The target is the addiction module toxin RelE, from an unclassified Candidatus Melainabacteria.

Target sequence: MLWNIEIYQTEGGRTPVTEFLNSLPIKHKSKAQFVIDILAEYGPLLKEPFTKHLTGRKLKELRIQASPNIYRIFYFAHIEKKFVLLHAFTKKSEQTPRKEIEIAENRMKNYIRRQKHE

Starting nanobody, numbered sequentially along the chain: QVQLVESGGGLVQPGGSLRLSCAASGSNFSSNSQGWYRQAPGKQRELVAHIFIYGDTVYADSVKGRFTISRDNAKNTVYLQMNSLKPEDTAVYYCNERPTGKLTPSGYIGPPYTSWGQGTQVTVSS

Predicted structure:
């Protein structure tokens, strides 16, 4: 059963994940879109090499290998069969910089807060 | 009407090889991507391999180094070469074809269609 994909939106109405993906070469964007397609199709059952759980966190990462580049999209599962894509970046080293994780974590907290204030 | 017909399945001993074919008709084959999936009894259907419109490929970890996806745009056919087969590769194998989904500022719109074949049985048994 298909899961809904939502793109995190900032207060100013920007969608940083969409902007990042639209900045990619068409070949790389197409590959990223496929990985998003199968996330929606498989939901929580999606496995490596396409996704990985961040140990001790709610965050998961979509993994896009598009030679010569490596891309990551941080996301989390929210209620009502929804994934929220929070942050996308080019992986430039073996280790993911802590700042990328912090951006995604802050966006997740902000997203959840906005949903509950009503 | 997109139609996909798989062939090449069968019974093979462990260590053997098979080549699956999937012939497409009624589609814009070279402008879409194609994939192979498999479903063993009592299990969820899983991705085996996918080939993108620009020729890049991805594989499930369980088949890397043993399976190769390829396609021939002139024949509207996608292939799966399966080498070093193991009993755990036993499943019904399906091909599919899909256009790329669309990313919008407010969300994600999945591909307008995904077309599936009827499947071909692969059995790896001594």
């Amino acid at each position: 059963m298909l899961w809904n994909i939502e793109i995190y939106q900032t207060e100013g109405g920007r969608t940083p994940v969409t902007e990042f993906l639209n900045s990619l070469p068409i070949k790389h964007k197409s590959k990223a879109q496929f990985v998003i397609d199968i996330l929606a199709e498989y939901g929580p059952l999606l496995k490596e090499p396409f996704t990985k759980h961040l140990t001790g966190r709610k965050l998961k990462e979509l993994r896009i290998q598009a030679s010569p580049n490596i891309y990551r999209i941080f996301y989390f599962a929210h209620i009502e069969k929804k994934f929220v894509l929070l942050h996308a970046f080019t992986k430039k080293s073996e280790q993911t910089p802590r700042k990328e994780i912090e951006i995604a974590e802050n966006r997740m907290k902000n997203y959840i807060r906005r949903q509950k204030h009503e | 009407q997109v139609q996909l017909v798989e062939s090449g399945g069968g019974l093979v001993q462990p260590g053997g090889s098979l080549r699956l074919s999937c012939a497409a008709s009624g589609s814009n084959f070279s402008s879409n991507s194609q994939g192979w999936y498999r479903q063993a009894p009592g299990k969820q259907r899983e991705l085996v391999a996918h080939i993108f419109i620009y020729g890049d490929t991805v594989y499930a970890d369980s088949v890397k180094g043993r399976f190769t996806i390829s396609r021939d745009n002139a024949k509207n056919t996608v292939y799966l070469q399966m080498n070093s087969l193991k009993p755990e590769d036993t499943a019904v194998y399906y091909c599919n074809e899909r256009p790329t989904g669309k990313l919008t500022p407010s969300g994600y719109i999945g591909p307008p269609y995904t077309s599936w074949g009827q499947g071909t049985q692969v059995t790896v048994s001594s």

Every structure and every change in binding here is a computed prediction that no measurement has confirmed.

What happens when the nanobody's CDR3 takes p.Thr104Asn and p.Pro105Thr?

Result: Predicted affinity is about the same, and the starting design remains the current lead. Asn104 only brushes target Thr18, as threonine does. Position 105 loses its backbone hydrogen bond to target Thr15, while binder Gly101 and Tyr108 lose theirs to target Gln33. These bonds seem dispensable here.

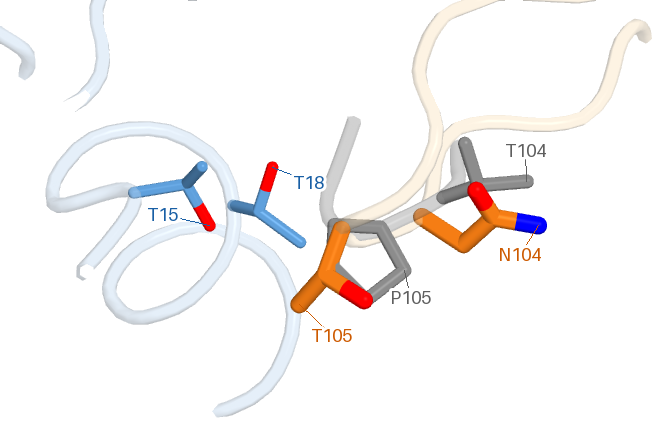
Swaps p.Pro105Thr and p.Thr104Asn by target Thr15 and Thr18, with old side chains gray, new ones orange and target residues blue. Dashes in these pictures mark polar contacts in a single prediction; the text follows the consensus of the predictions, so the two can differ.

How does a mutant with p.Ile53Glu in CDR2 and p.Ser106Asn in CDR3 compare?

Result: The pair is predicted to be harmless but brings no gain, so it is not kept. Either side chain at 53 merely grazes target Ser30, and Asn106 just reaches target Gln9. Such peripheral positions plausibly tolerate polar swaps.

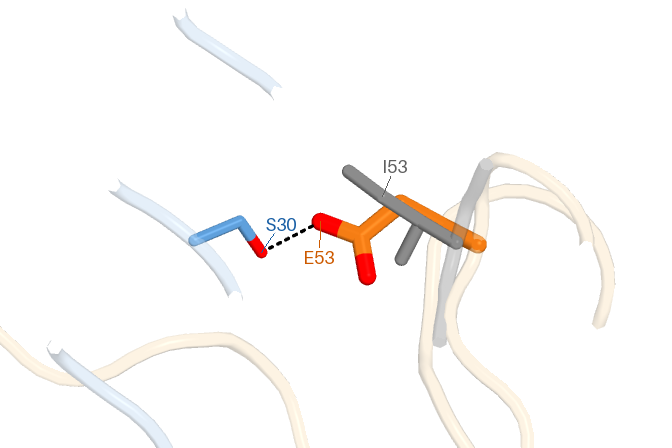
Swap p.Ile53Glu beside target Ser30.

What do p.Gly107Leu and p.Pro112Gly do in CDR3?

Result: This mutant is predicted to bind more tightly and becomes the current lead. Leu107 skims target Ile5 where glycine skims target Ile7, and position 112 makes no lasting contact either way. Elsewhere, binder Arg98 gains a salt bridge to target Asp37, binder Leu103 meets target Gln33, and binder Pro111 meets target Leu2, although framework contacts with target Tyr42 are lost. Moving a flexible glycine along the loop may let it settle differently.

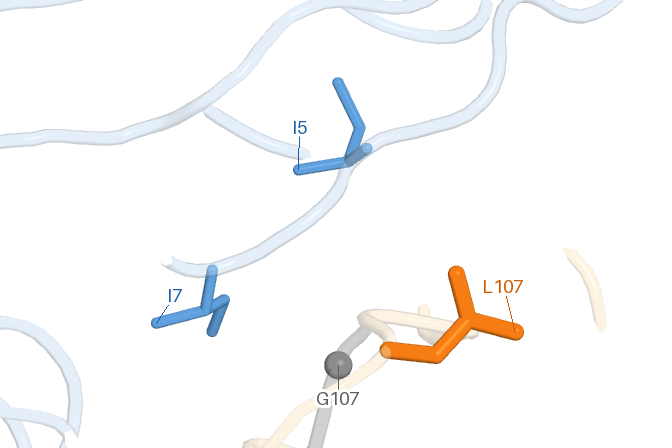
Swap p.Gly107Leu near target Ile5 and Ile7.

What follows from p.Leu107Ala and p.Gly110Phe, both in CDR3?

Result: The mutant is predicted to bind worse and is dropped. Ala107 makes only glancing contacts, and Phe110 finds no partner where glycine brushes target Asp37. Binder Pro111 leaves that aspartate, and framework Leu47 leaves target Phe34. The smaller side chain, the added ring or both may unsettle the loop.

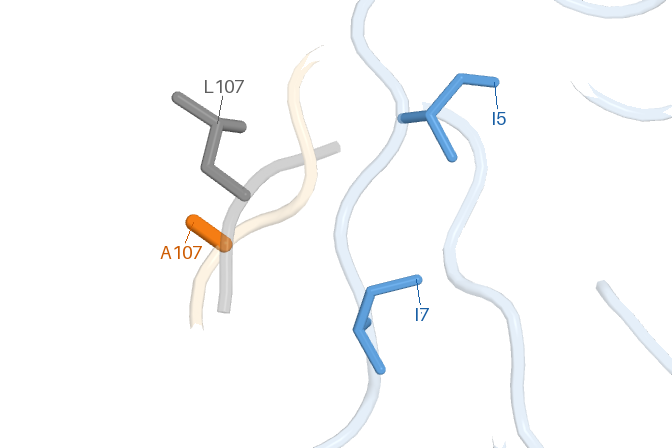
Swap p.Leu107Ala near target Ile5 and Ile7.

How does CDR3 respond to p.Gly101Asn with p.Pro111Arg?

Result: Predicted affinity is lower, so the current lead stands. Asn101 keeps the backbone hydrogen bond to target Gln33, but Arg111 gives up proline's contacts with target Leu2 and Asp37. Despite the acidic neighbourhood, it forms no salt bridge, suggesting that a compact ring suits this spot better.

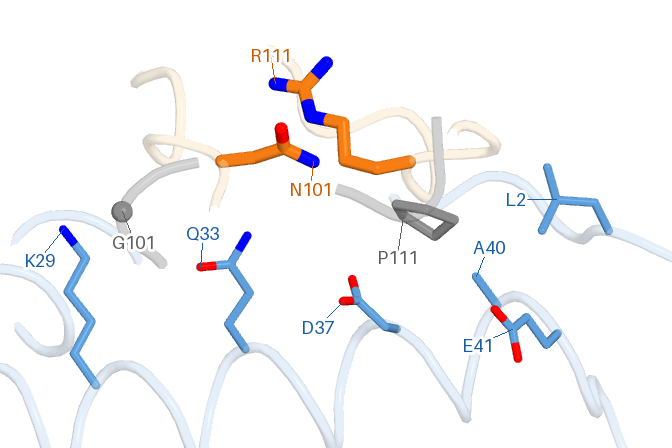
Swaps p.Pro111Arg and p.Gly101Asn with target Leu2, Gln33, Asp37 and Glu41.

What is the effect of the CDR3 swaps p.Thr100Ser and p.Thr104Pro?

Result: They are predicted to impair binding and are discarded. Lacking threonine's methyl group, Ser100 trades close contact with target Ile26 and Ser30 for a hydrogen bond to the latter. Pro104 stays marginal, but may constrain the loop, as binder Tyr108 loses contact with target Ile36 and the Gln33 backbone.

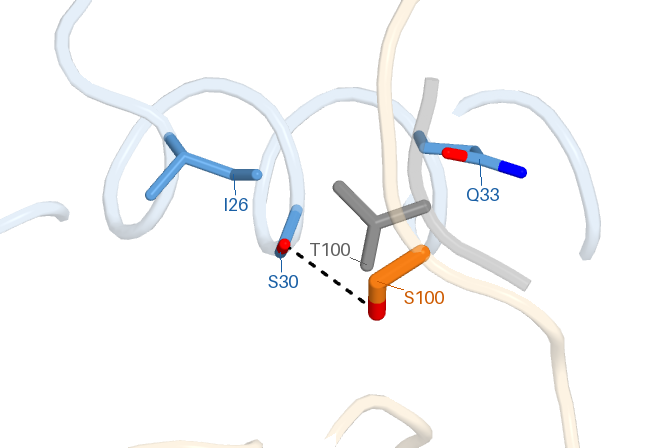
Swap p.Thr100Ser among target Ile26, Ser30 and Gln33.

What if p.Phe52Tyr in CDR2 accompanies p.Pro111Gly in CDR3?

Result: This mutant is predicted to bind more weakly and is set aside. Tyr52 holds target Phe34 but loses target Lys31, while Gly111 sheds proline's contacts. Hydrogen bonds from binder Gly101 and Tyr108 to target Gln33, and from Tyr108 to target Asp37, disappear, perhaps because the loop loosens.

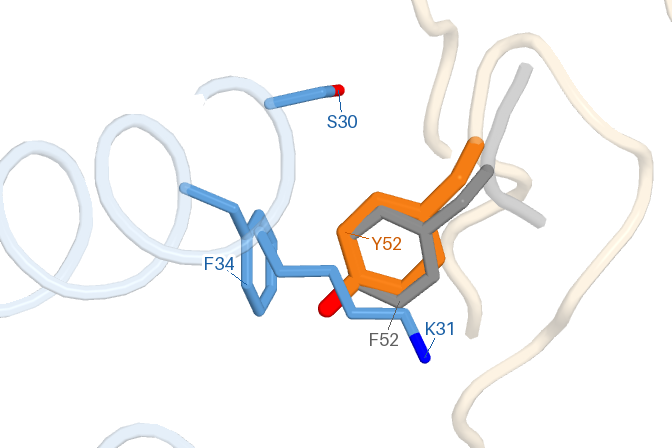
Swap p.Phe52Tyr by target Ser30, Lys31 and Phe34.

How do p.Ser33Gly in CDR1 and p.Phe52Leu in CDR2 fare?

Result: The combination is predicted to be harmful and is not kept. Leu52 still lies against target Lys31 and Phe34, and Gly33 loses only a faint touch on target Ser30. The cost may be indirect: despite new contacts elsewhere, salt bridges vanish between binder Asp56 and target Lys31, and between binder Arg98 and target Asp37.

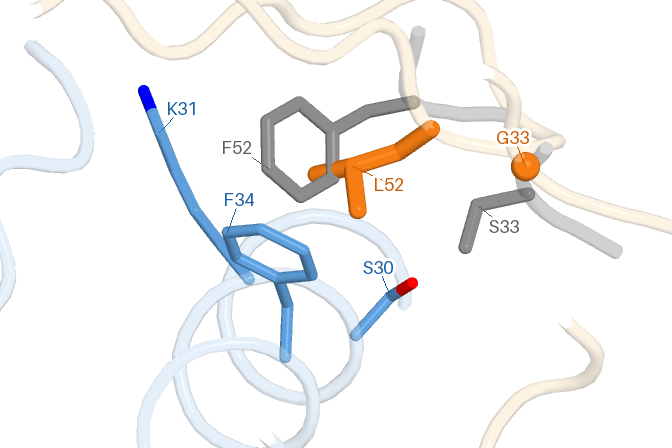
Swaps p.Phe52Leu and p.Ser33Gly near target Ser30, Lys31 and Phe34.

What comes of p.Val58Ile in CDR2 with p.Lys102Leu in CDR3?

Result: Together they are predicted to improve binding, and this mutant becomes the current lead. The longer Ile58 spans target Phe34 and Phe50, where valine reaches only Phe34. Unlike the unengaged lysine, Leu102 rests against target Gln33 and hydrogen-bonds to it through the backbone. Binder Pro99 and Pro105 add backbone bonds to target Gln33 and Thr18, respectively. Fuller hydrophobic coverage and a better-seated loop could both contribute.

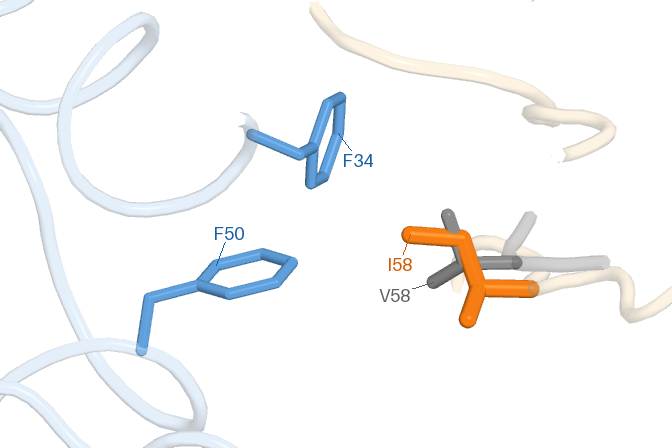
Swap p.Val58Ile against target Phe34 and Phe50.

How does the current lead take p.Tyr54Gln in CDR2 and p.Ser106Thr in CDR3?

Result: Predicted affinity is lower, and neither swap is retained. Gln54 keeps target Lys27 but loses the aromatic ring's contact with target Ile26. Thr106 moves from the fringe of target Thr15 and Thr18 to lie against target Gln9 and pair backbones with target Ile7. That apparently cannot offset the losses, which include the bonds from binder Pro99 and Leu102 to target Gln33.

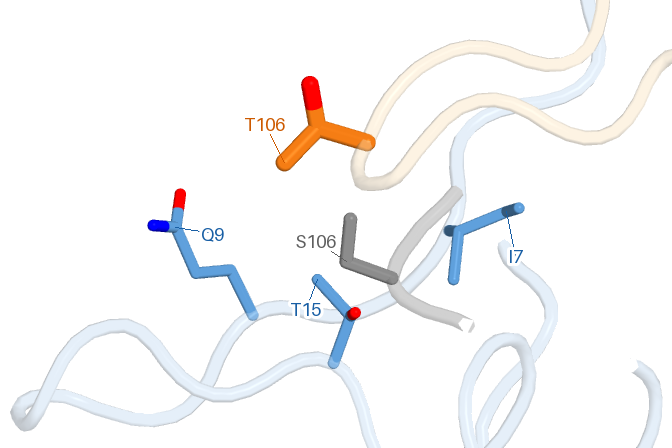
Swap p.Ser106Thr near target Ile7, Gln9 and Thr15, with the old binder overlaid on the new pose.

What do p.Tyr108Phe and p.Thr114Lys do in CDR3?

Result: The mutant is predicted to bind far more weakly and is dropped. Phe108 stays against target Ile5, Ile7 and Ile36, but without a hydroxyl it loses tyrosine's hydrogen bonding to target Asp37. Lys114 turns a faint contact with target Glu41 into a salt bridge, yet binder Leu102, Pro105 and Pro111 all lose contacts. The hydroxyl may help anchor the whole loop.

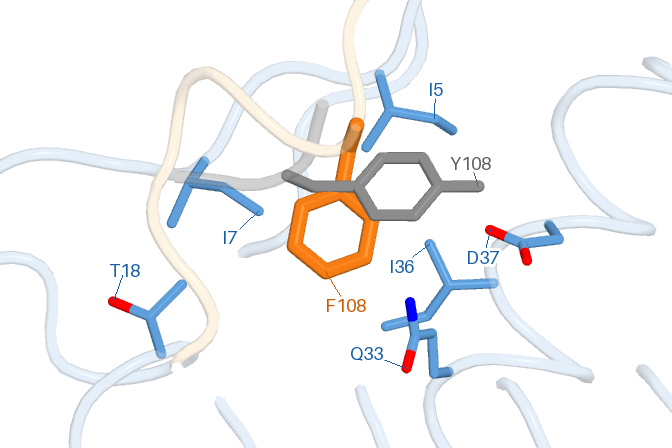
Swap p.Tyr108Phe among target Ile5, Ile7, Ile36 and Asp37.

What happens with p.Leu102Lys and p.Leu107Gly, which restore starting residues in CDR3?

Result: Predicted affinity is much lower, so both leucines stay. Lys102 only grazes target Gln33, and Gly107 remains marginal beside target Ile7. Other loop contacts form, but the backbone bonds from binder positions 99, 101 and 102 to target Gln33 go. At least one leucine appears important, though this mutant cannot show which.

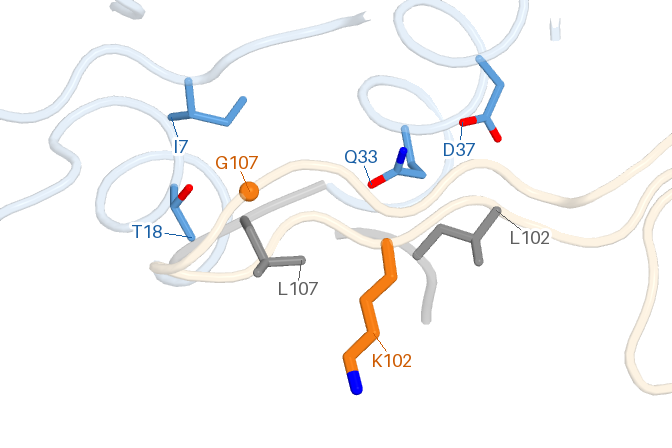
Swaps p.Leu102Lys and p.Leu107Gly with target Ile7, Thr18, Gln33 and Asp37.

How does p.Phe52Tyr in CDR2 behave alongside p.Thr114Tyr in CDR3?

Result: This mutant is predicted to bind far worse and is discarded. The pose shifts, with Tyr52 leaving target Lys31 and hydrogen-bonding to target Asp37, while Tyr114 finds no stable partner. Binder Leu47 loses target Tyr42 and Phe50, and binder His50 loses target Phe34. The new bond seemingly cannot repay the disrupted aromatic contacts.

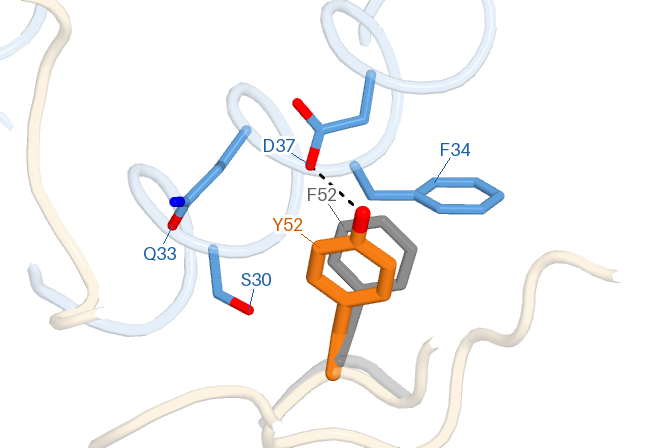
Swap p.Phe52Tyr by target Gln33, Phe34 and Asp37, with the old binder overlaid on the new pose.

What about p.Pro105Leu with p.Tyr108Phe in CDR3?

Result: The pair is predicted to be harmful, leaving the current lead unchanged. Leu105 loses proline's backbone bond to target Thr18. Phe108 abandons target Ile5, Ile7, Ile36 and Asp37 to lie against target Glu6, again suggesting that the hydroxyl helps position the loop.

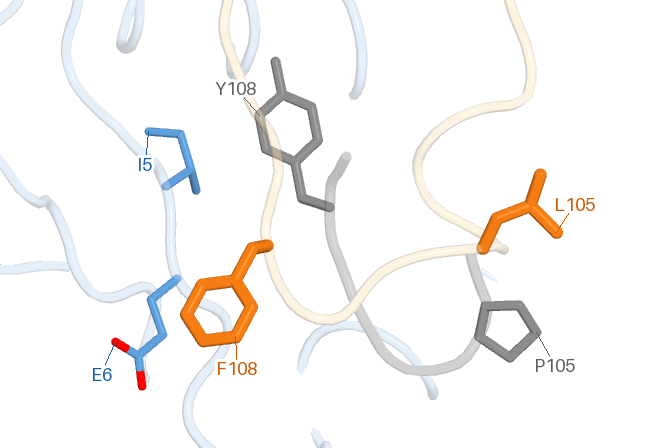
Swaps p.Tyr108Phe and p.Pro105Leu near target Ile5 and Glu6, with the old binder overlaid on the new pose.

How do the CDR3 swaps p.Leu107Ile and p.Tyr108Met compare?

Result: They are predicted to impair binding and are not kept. Ile107 pairs backbones with target Ile7, which leucine only brushes, and binder Ile109 does likewise with target Ile5. Met108 leaves tyrosine's site for target Asn4 and Glu6. Pairing along this strand seems a poor substitute for the tyrosine anchor.

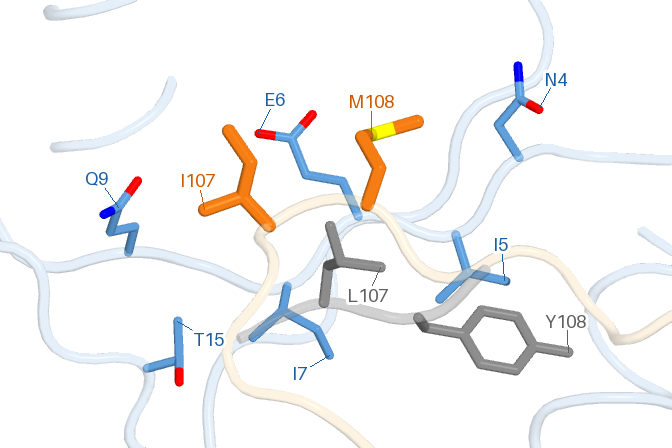
Swaps p.Tyr108Met and p.Leu107Ile along target Asn4 to Ile7, with the old binder overlaid on the new pose.

The best design overall carries p.Val58Ile, p.Lys102Leu, p.Gly107Leu and p.Pro112Gly. It is predicted to bind far better than the start, with moderate confidence in the modelled interface.

Final sequence: QVQLVESGGGLVQPGGSLRLSCAASGSNFSSNSQGWYRQAPGKQRELVAHIFIYGDTIYADSVKGRFTISRDNAKNTVYLQMNSLKPEDTAVYYCNERPTGLLTPSLYIGPGYTSWGQGTQVTVSS

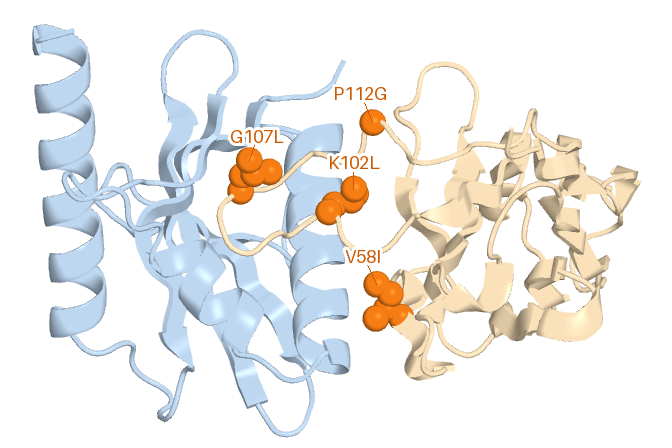
The final complex, with the target pale blue, the binder pale orange and changed side chains as orange spheres.

The predictions favor a binder that grips the target helix around Gln33, Phe34 and Asp37, although paired swaps leave individual contributions uncertain. Binder Leu47, His50, Phe52 and Ile58 cover target Phe34, with the aliphatic pair extending to target Phe50, and binder Tyr54 shields target Ile26. Binder position 108 calls for tyrosine, whose ring meets the target's isoleucines while its hydroxyl bonds to target Asp37. Leucines at 102 and 107, with compact Pro111, accompany a well-seated CDR3 whose backbone engages target Gln33. Charge fits where it has a partner: binder Arg98 with target Asp37 and Glu41, and binder Asp56 with target Lys31.

The predictions argue against replacing binder Phe52, Tyr108 or Pro111, adding aromatic bulk at 110 or 114, or buying new strand pairing at the expense of contacts with the helix.